The binder covers a stretch of β-strands and neighbouring loops on the bacterial UPF0311 protein AUK25_00475. This surface mixes small and nonpolar side chains with charged ones. The binder, a helical miniprotein of 79 residues, starts with its first helix across the strands and its second and third helices alongside. Every structure and outcome here is computed rather than measured.

Target sequence: MAPKELRKVSIEPSLQLLYTSSVQVGPPLVVGSTPYGERRIIPIKGGAFEGPRLSGKILPGGADWQVIRTDGAAELEARYTLETDDGALIYVLNQGIRSGSKEVMGRLARGEKVHPSEYYFRTRPVFETGAPKYQWLHRIVTVATGERLPDQVIITVYEVT

Starting binder: SEEYRATRLFVRMLSLAPANPEKAELLDRVFDILFAVDGKKRELIRRAYRAAKDRPDRNDPEVLVEILRREAEAIRAER

The predicted pose of the binder on its target:
Amino acid sequence: MAPKELRKVSIEPSLQLLYTSSVQVGPPLVVGSTPYGERRIIPIKGGAFEGPRLSGKILPGGADWQVIRTDGAAELEARYTLETDDGALIYVLNQGIRSGSKEVMGRLARGEKVHPSEYYFRTRPVFETGAPKYQWLHRIVTVATGERLPDQVIITVYEVT
Amino acid sequence: SEEYRATRLFVRMLSLAPANPEKAELLDRVFDILFAVDGKKRELIRRAYRAAKDRPDRNDPEVLVEILRREAEAIRAER
């Protein structure tokens, strides 16, 4: 029997830039070991975002409620607010995974140079807003890449099209 | 504030790089420069903003990367 061709899909997803952001973070609040893993809370102190359809600032007061799992992966759960240049407020829930080899994660934790290609940092932000101009945010799916620096995190968000 | 405006210019530079191999090289260059200043990344971004803010070509990513490189060299020489 001849091998069959792989099934062709009707829609192939692609990515289009939504925005790039710098999330300014404070020192981790280390809660420690819990039944749910190693709990860390990373305060968000502010920042900025820039994209073709929306740009503005990141408001202080949010945090990333991280859990480090027993396999070493960090489960990320950031909650924060964007304020667009035209004054709209947008709630963000950004969940995802940061993982890599023990050596790479150790270098990253010590503040050593680690290129973003050496680790996995992927998230799926979701958005909520009452602003009429930005209601389309409720009807899209996004993914993001992250790059970790000692006092900030670069989060680049893409719409799945 | 000056720090906010500097951060906005920096993220604008990053957002102008499309997601393809040629622009991945640009981003790699930016991160190499940032890590070369060891703990002075925010100062570097502020210095680059001051050097760039009145330039007519301040939105050209290559101009901004060259300014970053120059200011990073200055920071390292001061240490």

All edits are to the binder. Each variant is built on and compared with the working design, the best one so far.

Q: What does D38→N do in a binder loop?

A: It scores below the starting design and is dropped. D38 has no steady contact with the target, yet removing its charge leaves no reliable pose. The contacts do not explain why.

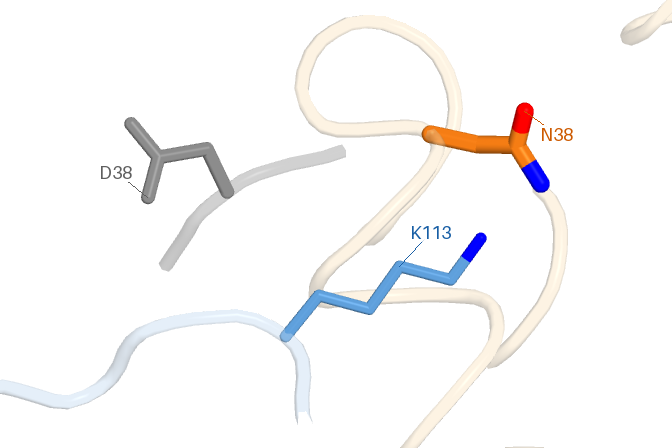
D38→N overlaid on the earlier pose near target K113, with the old side chain gray, the new one orange and target residues blue. Each close-up shows one of several predicted models, with close polar atoms joined by dashes; the description keeps to bonds found in a majority of the models.

Q: How does F35→L fare in the second helix?

A: The calculation disfavors it, so F35 stays. The phenylalanine rests against target K113 and L149, whereas the leucine variant cannot be placed with confidence. Leucine is also nonpolar, but may be too small to span this patch.

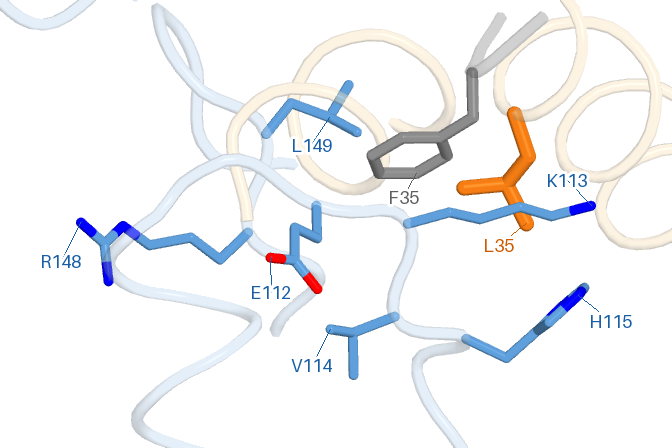
F35→L overlaid on the earlier pose, with target K113, V114, H115 and L149.

Q: What about R8→E + R42→F, in the first and third helices?

A: The pair is predicted to be harmful and is set aside. Binder R8 forms salt bridges with target E50 and D85, and R42 with target D151. One edit reverses a charge and the other removes one, so either could account for the uncertain pose.

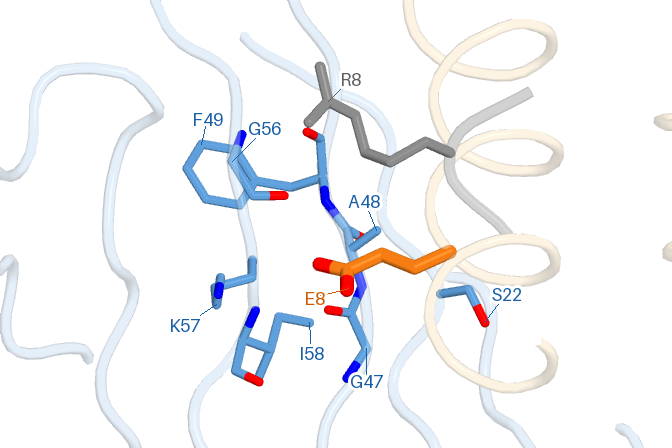
R8→E overlaid on the earlier pose, with target A48, F49, G56 and K57.

Q: What follows from P18→K in the first helix?

A: This variant scores far above the starting design and becomes the working design. The proline has no lasting target contact. Lysine reaches a salt bridge with target E147, and both touches and hydrogen-bonds to target T156. Its long, charged side chain probably exploits partners that proline cannot. Binder Y4 also gains a hydrogen bond to the backbone of target G56.

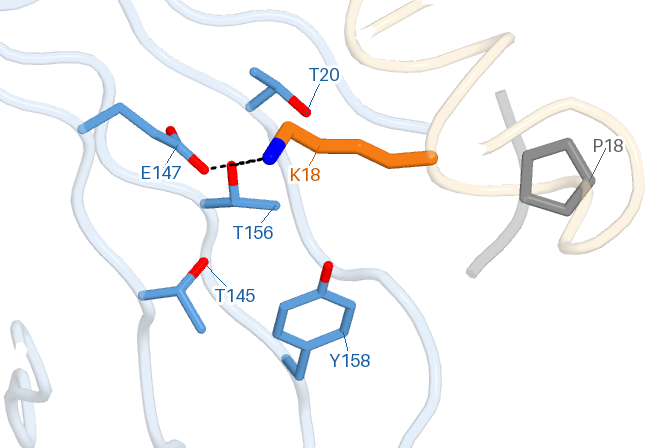
P18→K with target T20, E147 and T156.

Q: How is Y4→N + R8→W received in the first helix?

A: It is expected to hurt badly and is not kept. Binder Y4 lies against target A48 and K57 while bonding to G56, and R8 pairs with target E50 and D85. The variant gives up both the tyrosine ring and the positive charge, and has no dependable pose. The two effects cannot be separated.

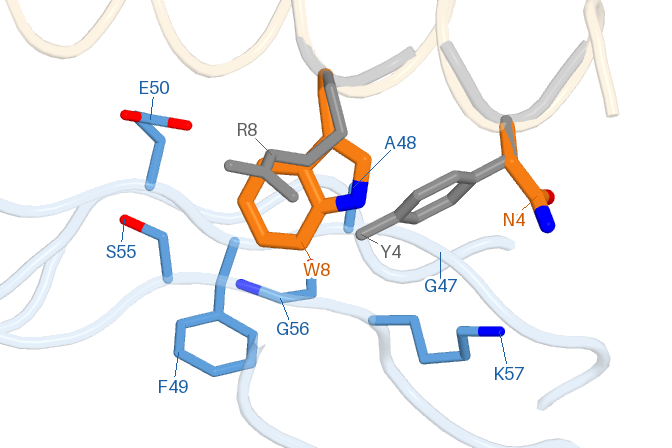
Y4→N + R8→W overlaid on the earlier pose, with target A48, E50, G56 and K57.

Q: What does K41→T do in the third helix?

A: It is predicted to be helpful and joins the working design. The lysine by now only grazes target P150, whereas threonine hydrogen-bonds to target D151. A short polar group seems better placed for this loop than a long, flexible one.

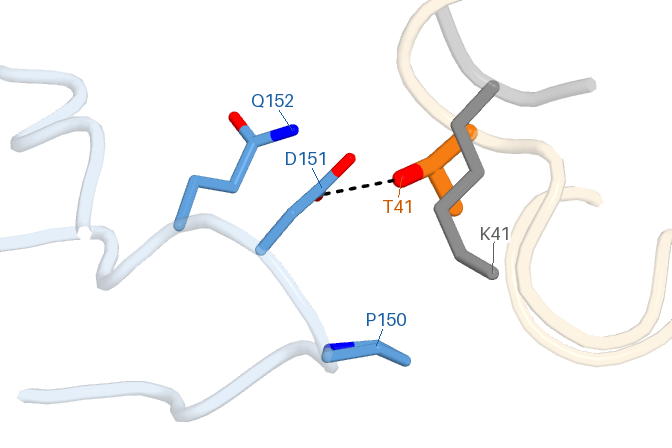
K41→T with target P150, D151 and Q152.

Q: What comes of V11→N + R42→Y?

A: The pair is strongly disfavored and is discarded. Binder V11 sits on target S21, S22, A48 and F49. R42 bridges to target D151, though it also lies near the like charge of target K45. The variant finds no convincing pose, perhaps because of a polar amide in a packed site, the missing arginine, or both.

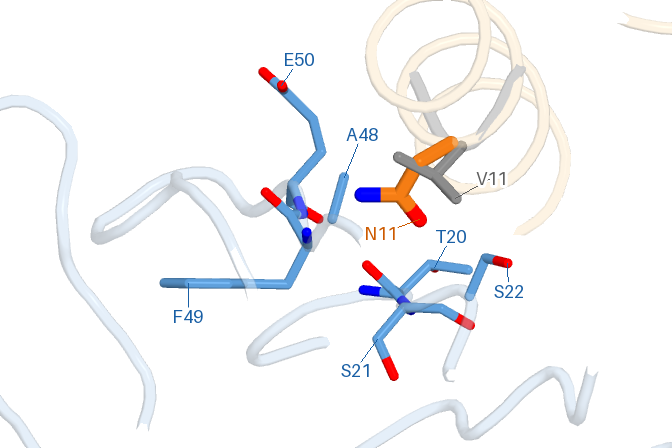
V11→N overlaid on the earlier pose, with target S21, S22, A48 and F49.

Q: How does K18→Q compare?

A: It scores far below the working design, which keeps K18. Here the lysine contacts target T20 and T156, hydrogen-bonding to the latter. Glutamine can also donate hydrogen bonds, yet its variant has no trustworthy pose. Lysine's reach or its charge near target E147 probably matters.

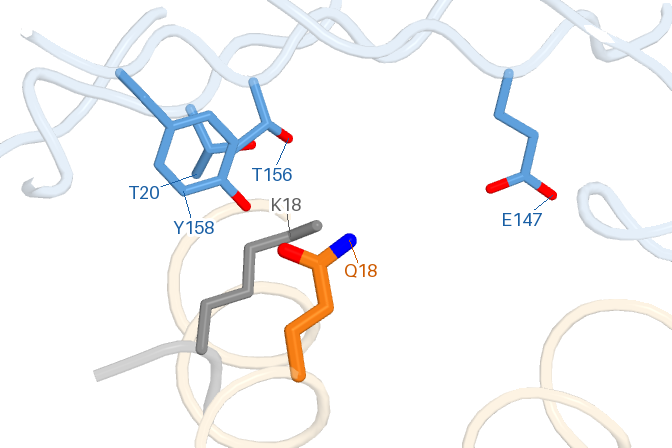
K18→Q with target T20, E147 and T156.

Q: What happens with S15→T in the first helix?

A: The edit is predicted to be harmless, but brings no clear gain and is not adopted. Both side chains hydrogen-bond to target T20 and the backbone of E50, so the shared hydroxyl probably explains the tie. Binder V11 also picks up contact with those two residues.

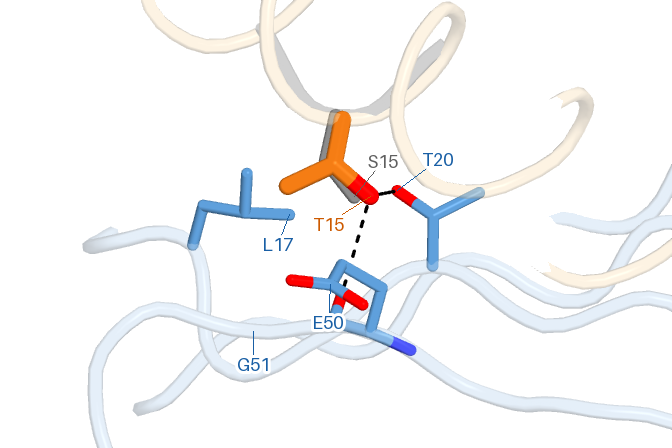
S15→T with target L17, T20, E50 and G51.

Q: And R8→P?

A: It is expected to hurt severely, so R8 remains. Proline cannot reproduce the arginine's salt bridges to target E50 and D85, and no firm pose emerges. Proline also tends to break helices, so lost charge may be only part of the cause.

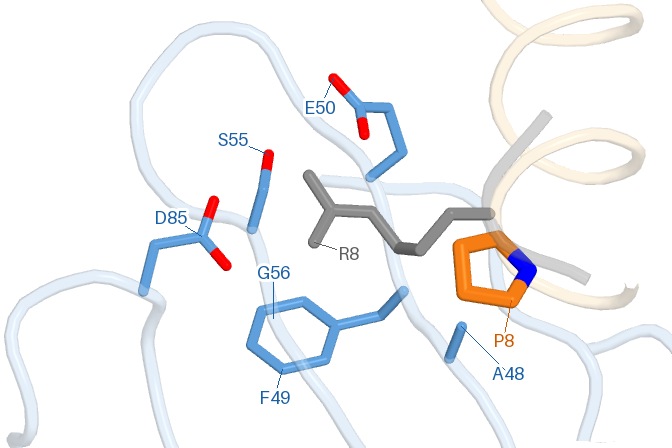
R8→P overlaid on the earlier pose, with target A48, E50 and D85.

Q: What does T7→R + S15→Y do in the first helix?

A: The calculation favors the pair, and both edits enter the working design. Binder T7 bonds to target Q24 and touches A48. Arginine instead bonds to target S22 and Q152 while lying along S22, Q24, G47 and A48. At position 15, tyrosine trades serine's hydrogen bonds for broad contact with target L17, E50, G51 and P52.

The second helix adjusts too: binder D28 gains a hydrogen bond to target H115, F31 exchanges target E147 for K113, and F35 leaves target V114 and H115. This variant alone cannot assign credit to either edit.

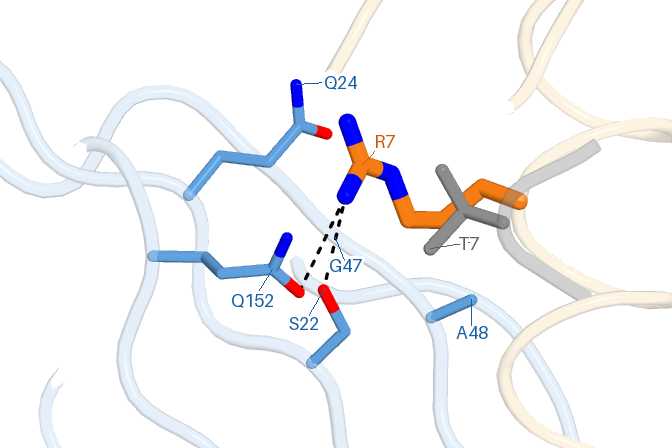
T7→R with target S22, Q24, G47, A48 and Q152.

Q: Where does R7→Y + F35→L land?

A: It scores far below the working design and is dropped. Binder R7 bonds to target S22 and Q152, while F35 covers target K113, L149 and P150. With both replaced, the pose is unresolved. F35→L was disfavored by itself earlier, so the tyrosine's share is unknown.

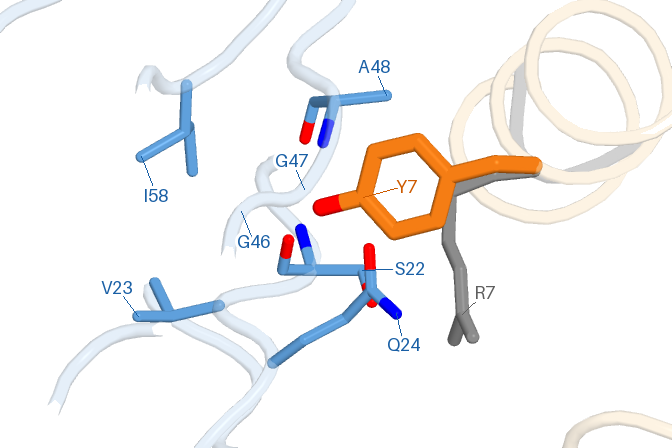
R7→Y overlaid on the earlier pose, with target S22, Q24, G47 and A48.

Q: What is the effect of Y4→F?

A: It is predicted to be very harmful, and Y4 is retained. Tyrosine lies against target G56 and K57 and bonds to the G56 backbone, but phenylalanine holds no steady contact. The pose shifts, with binder R7 leaving target Q24 and A48, and binder L14 leaving target T20. Since only a hydroxyl is removed, its hydrogen bond probably helps position the helix.

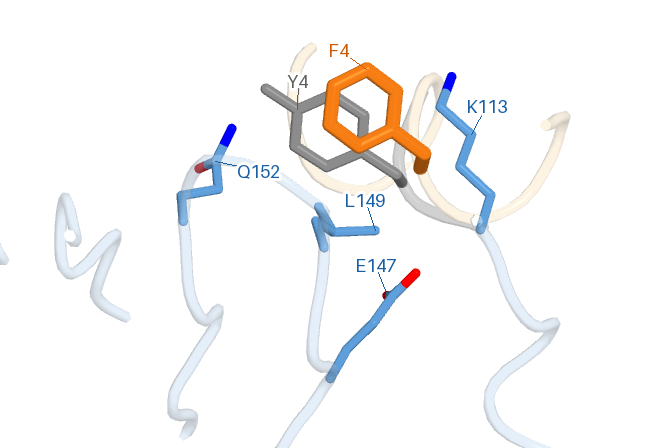
Y4→F with the old binder overlaid on the new pose, showing target K113, E147, L149 and Q152.

Q: How does V11→A turn out?

A: The calculation heavily disfavors it, so valine stays. V11 nestles against target T20, S21, A48 and F49, while the alanine variant has no reliable placement. Removing two methyl groups probably leaves a gap in the middle of the interface.

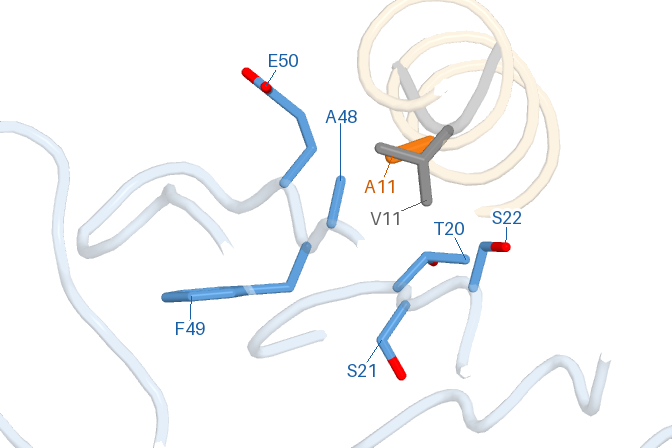
V11→A overlaid on the earlier pose, with target T20, S21, A48 and F49.

Q: What about R12→N + F31→L, in the first and second helices?

A: Together they are expected to hurt greatly, and neither is kept. Binder R12 forms a salt bridge with target E50, and F31 spreads over target K113, V114, H115, P116 and L149. Losing the charge, the broad ring or both could explain why the variant cannot be confidently placed.

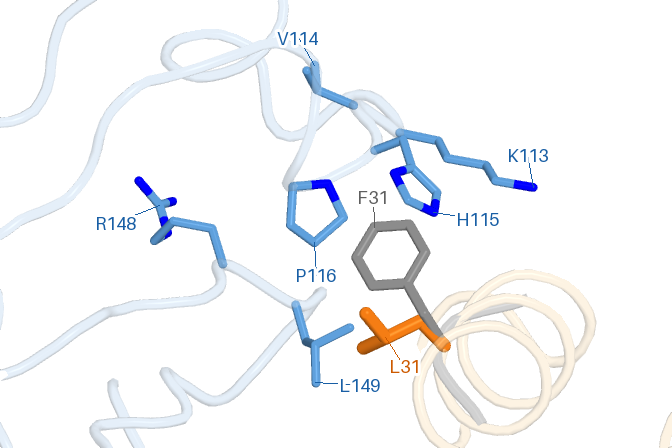
F31→L overlaid on the earlier pose, with target K113, H115, P116 and L149.

Q: What does R7→T do?

A: It scores level with the working design, which keeps R7. Threonine bonds to target Q24 in place of S22 and Q152, and still touches G47 and A48. Binder F31 regains target E147 but loses K113, V114 and H115. Because this variant undoes T7→R while keeping Y15, the tyrosine probably supplied most of that pair's gain.

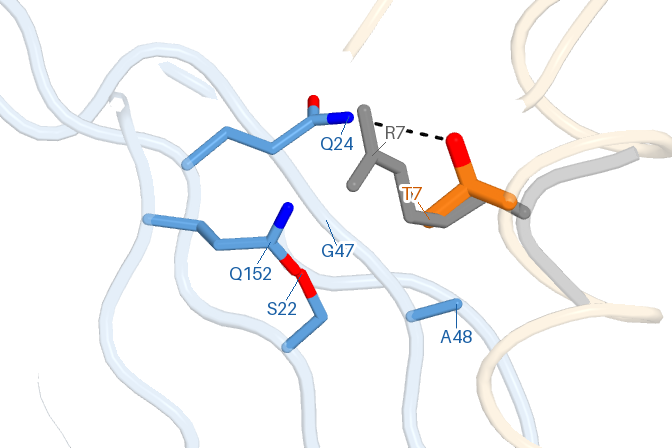
R7→T with target S22, Q24, G47, A48 and Q152.

The best design overall carries T7→R + S15→Y + P18→K + K41→T. It scores far above the start, and its interface is predicted with confidence.

Final binder: SEEYRARRLFVRMLYLAKANPEKAELLDRVFDILFAVDGKTRELIRRAYRAAKDRPDRNDPEVLVEILRREAEAIRAER

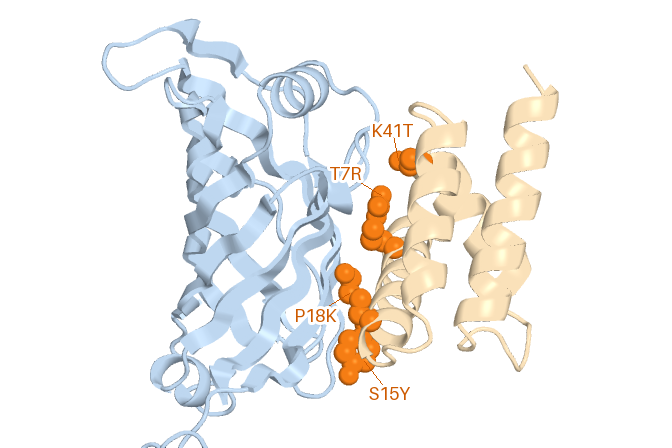
The whole final complex, with the target pale blue, the binder pale orange and side chains that differ from the start as orange spheres.

The predictions favor a first helix that fits closely against this target's strands, with polar anchors along its length. They favor tyrosine at binder position 4, bonding to the backbone of target G56, and valine at 11, over target A48 and F49. Tyrosine at 15 appears to suit the patch around target L17 and P52. Position 7 accepts arginine or threonine.

Positive side chains match the target's acidic residues in the models: binder R8 meets E50 and D85, R12 meets E50, and K18 meets E147. In the second helix, F31 and F35 cover target K113 and L149, although only F35 was tested alone. A short hydroxyl side chain is favored at 41, beside target D151.

The predictions argue against shrinking V11 or F35, removing the hydroxyl of Y4, placing proline at 8, or exchanging K18 for glutamine. They also disfavor D38→N, so even a residue with no steady target contact may not be free to change.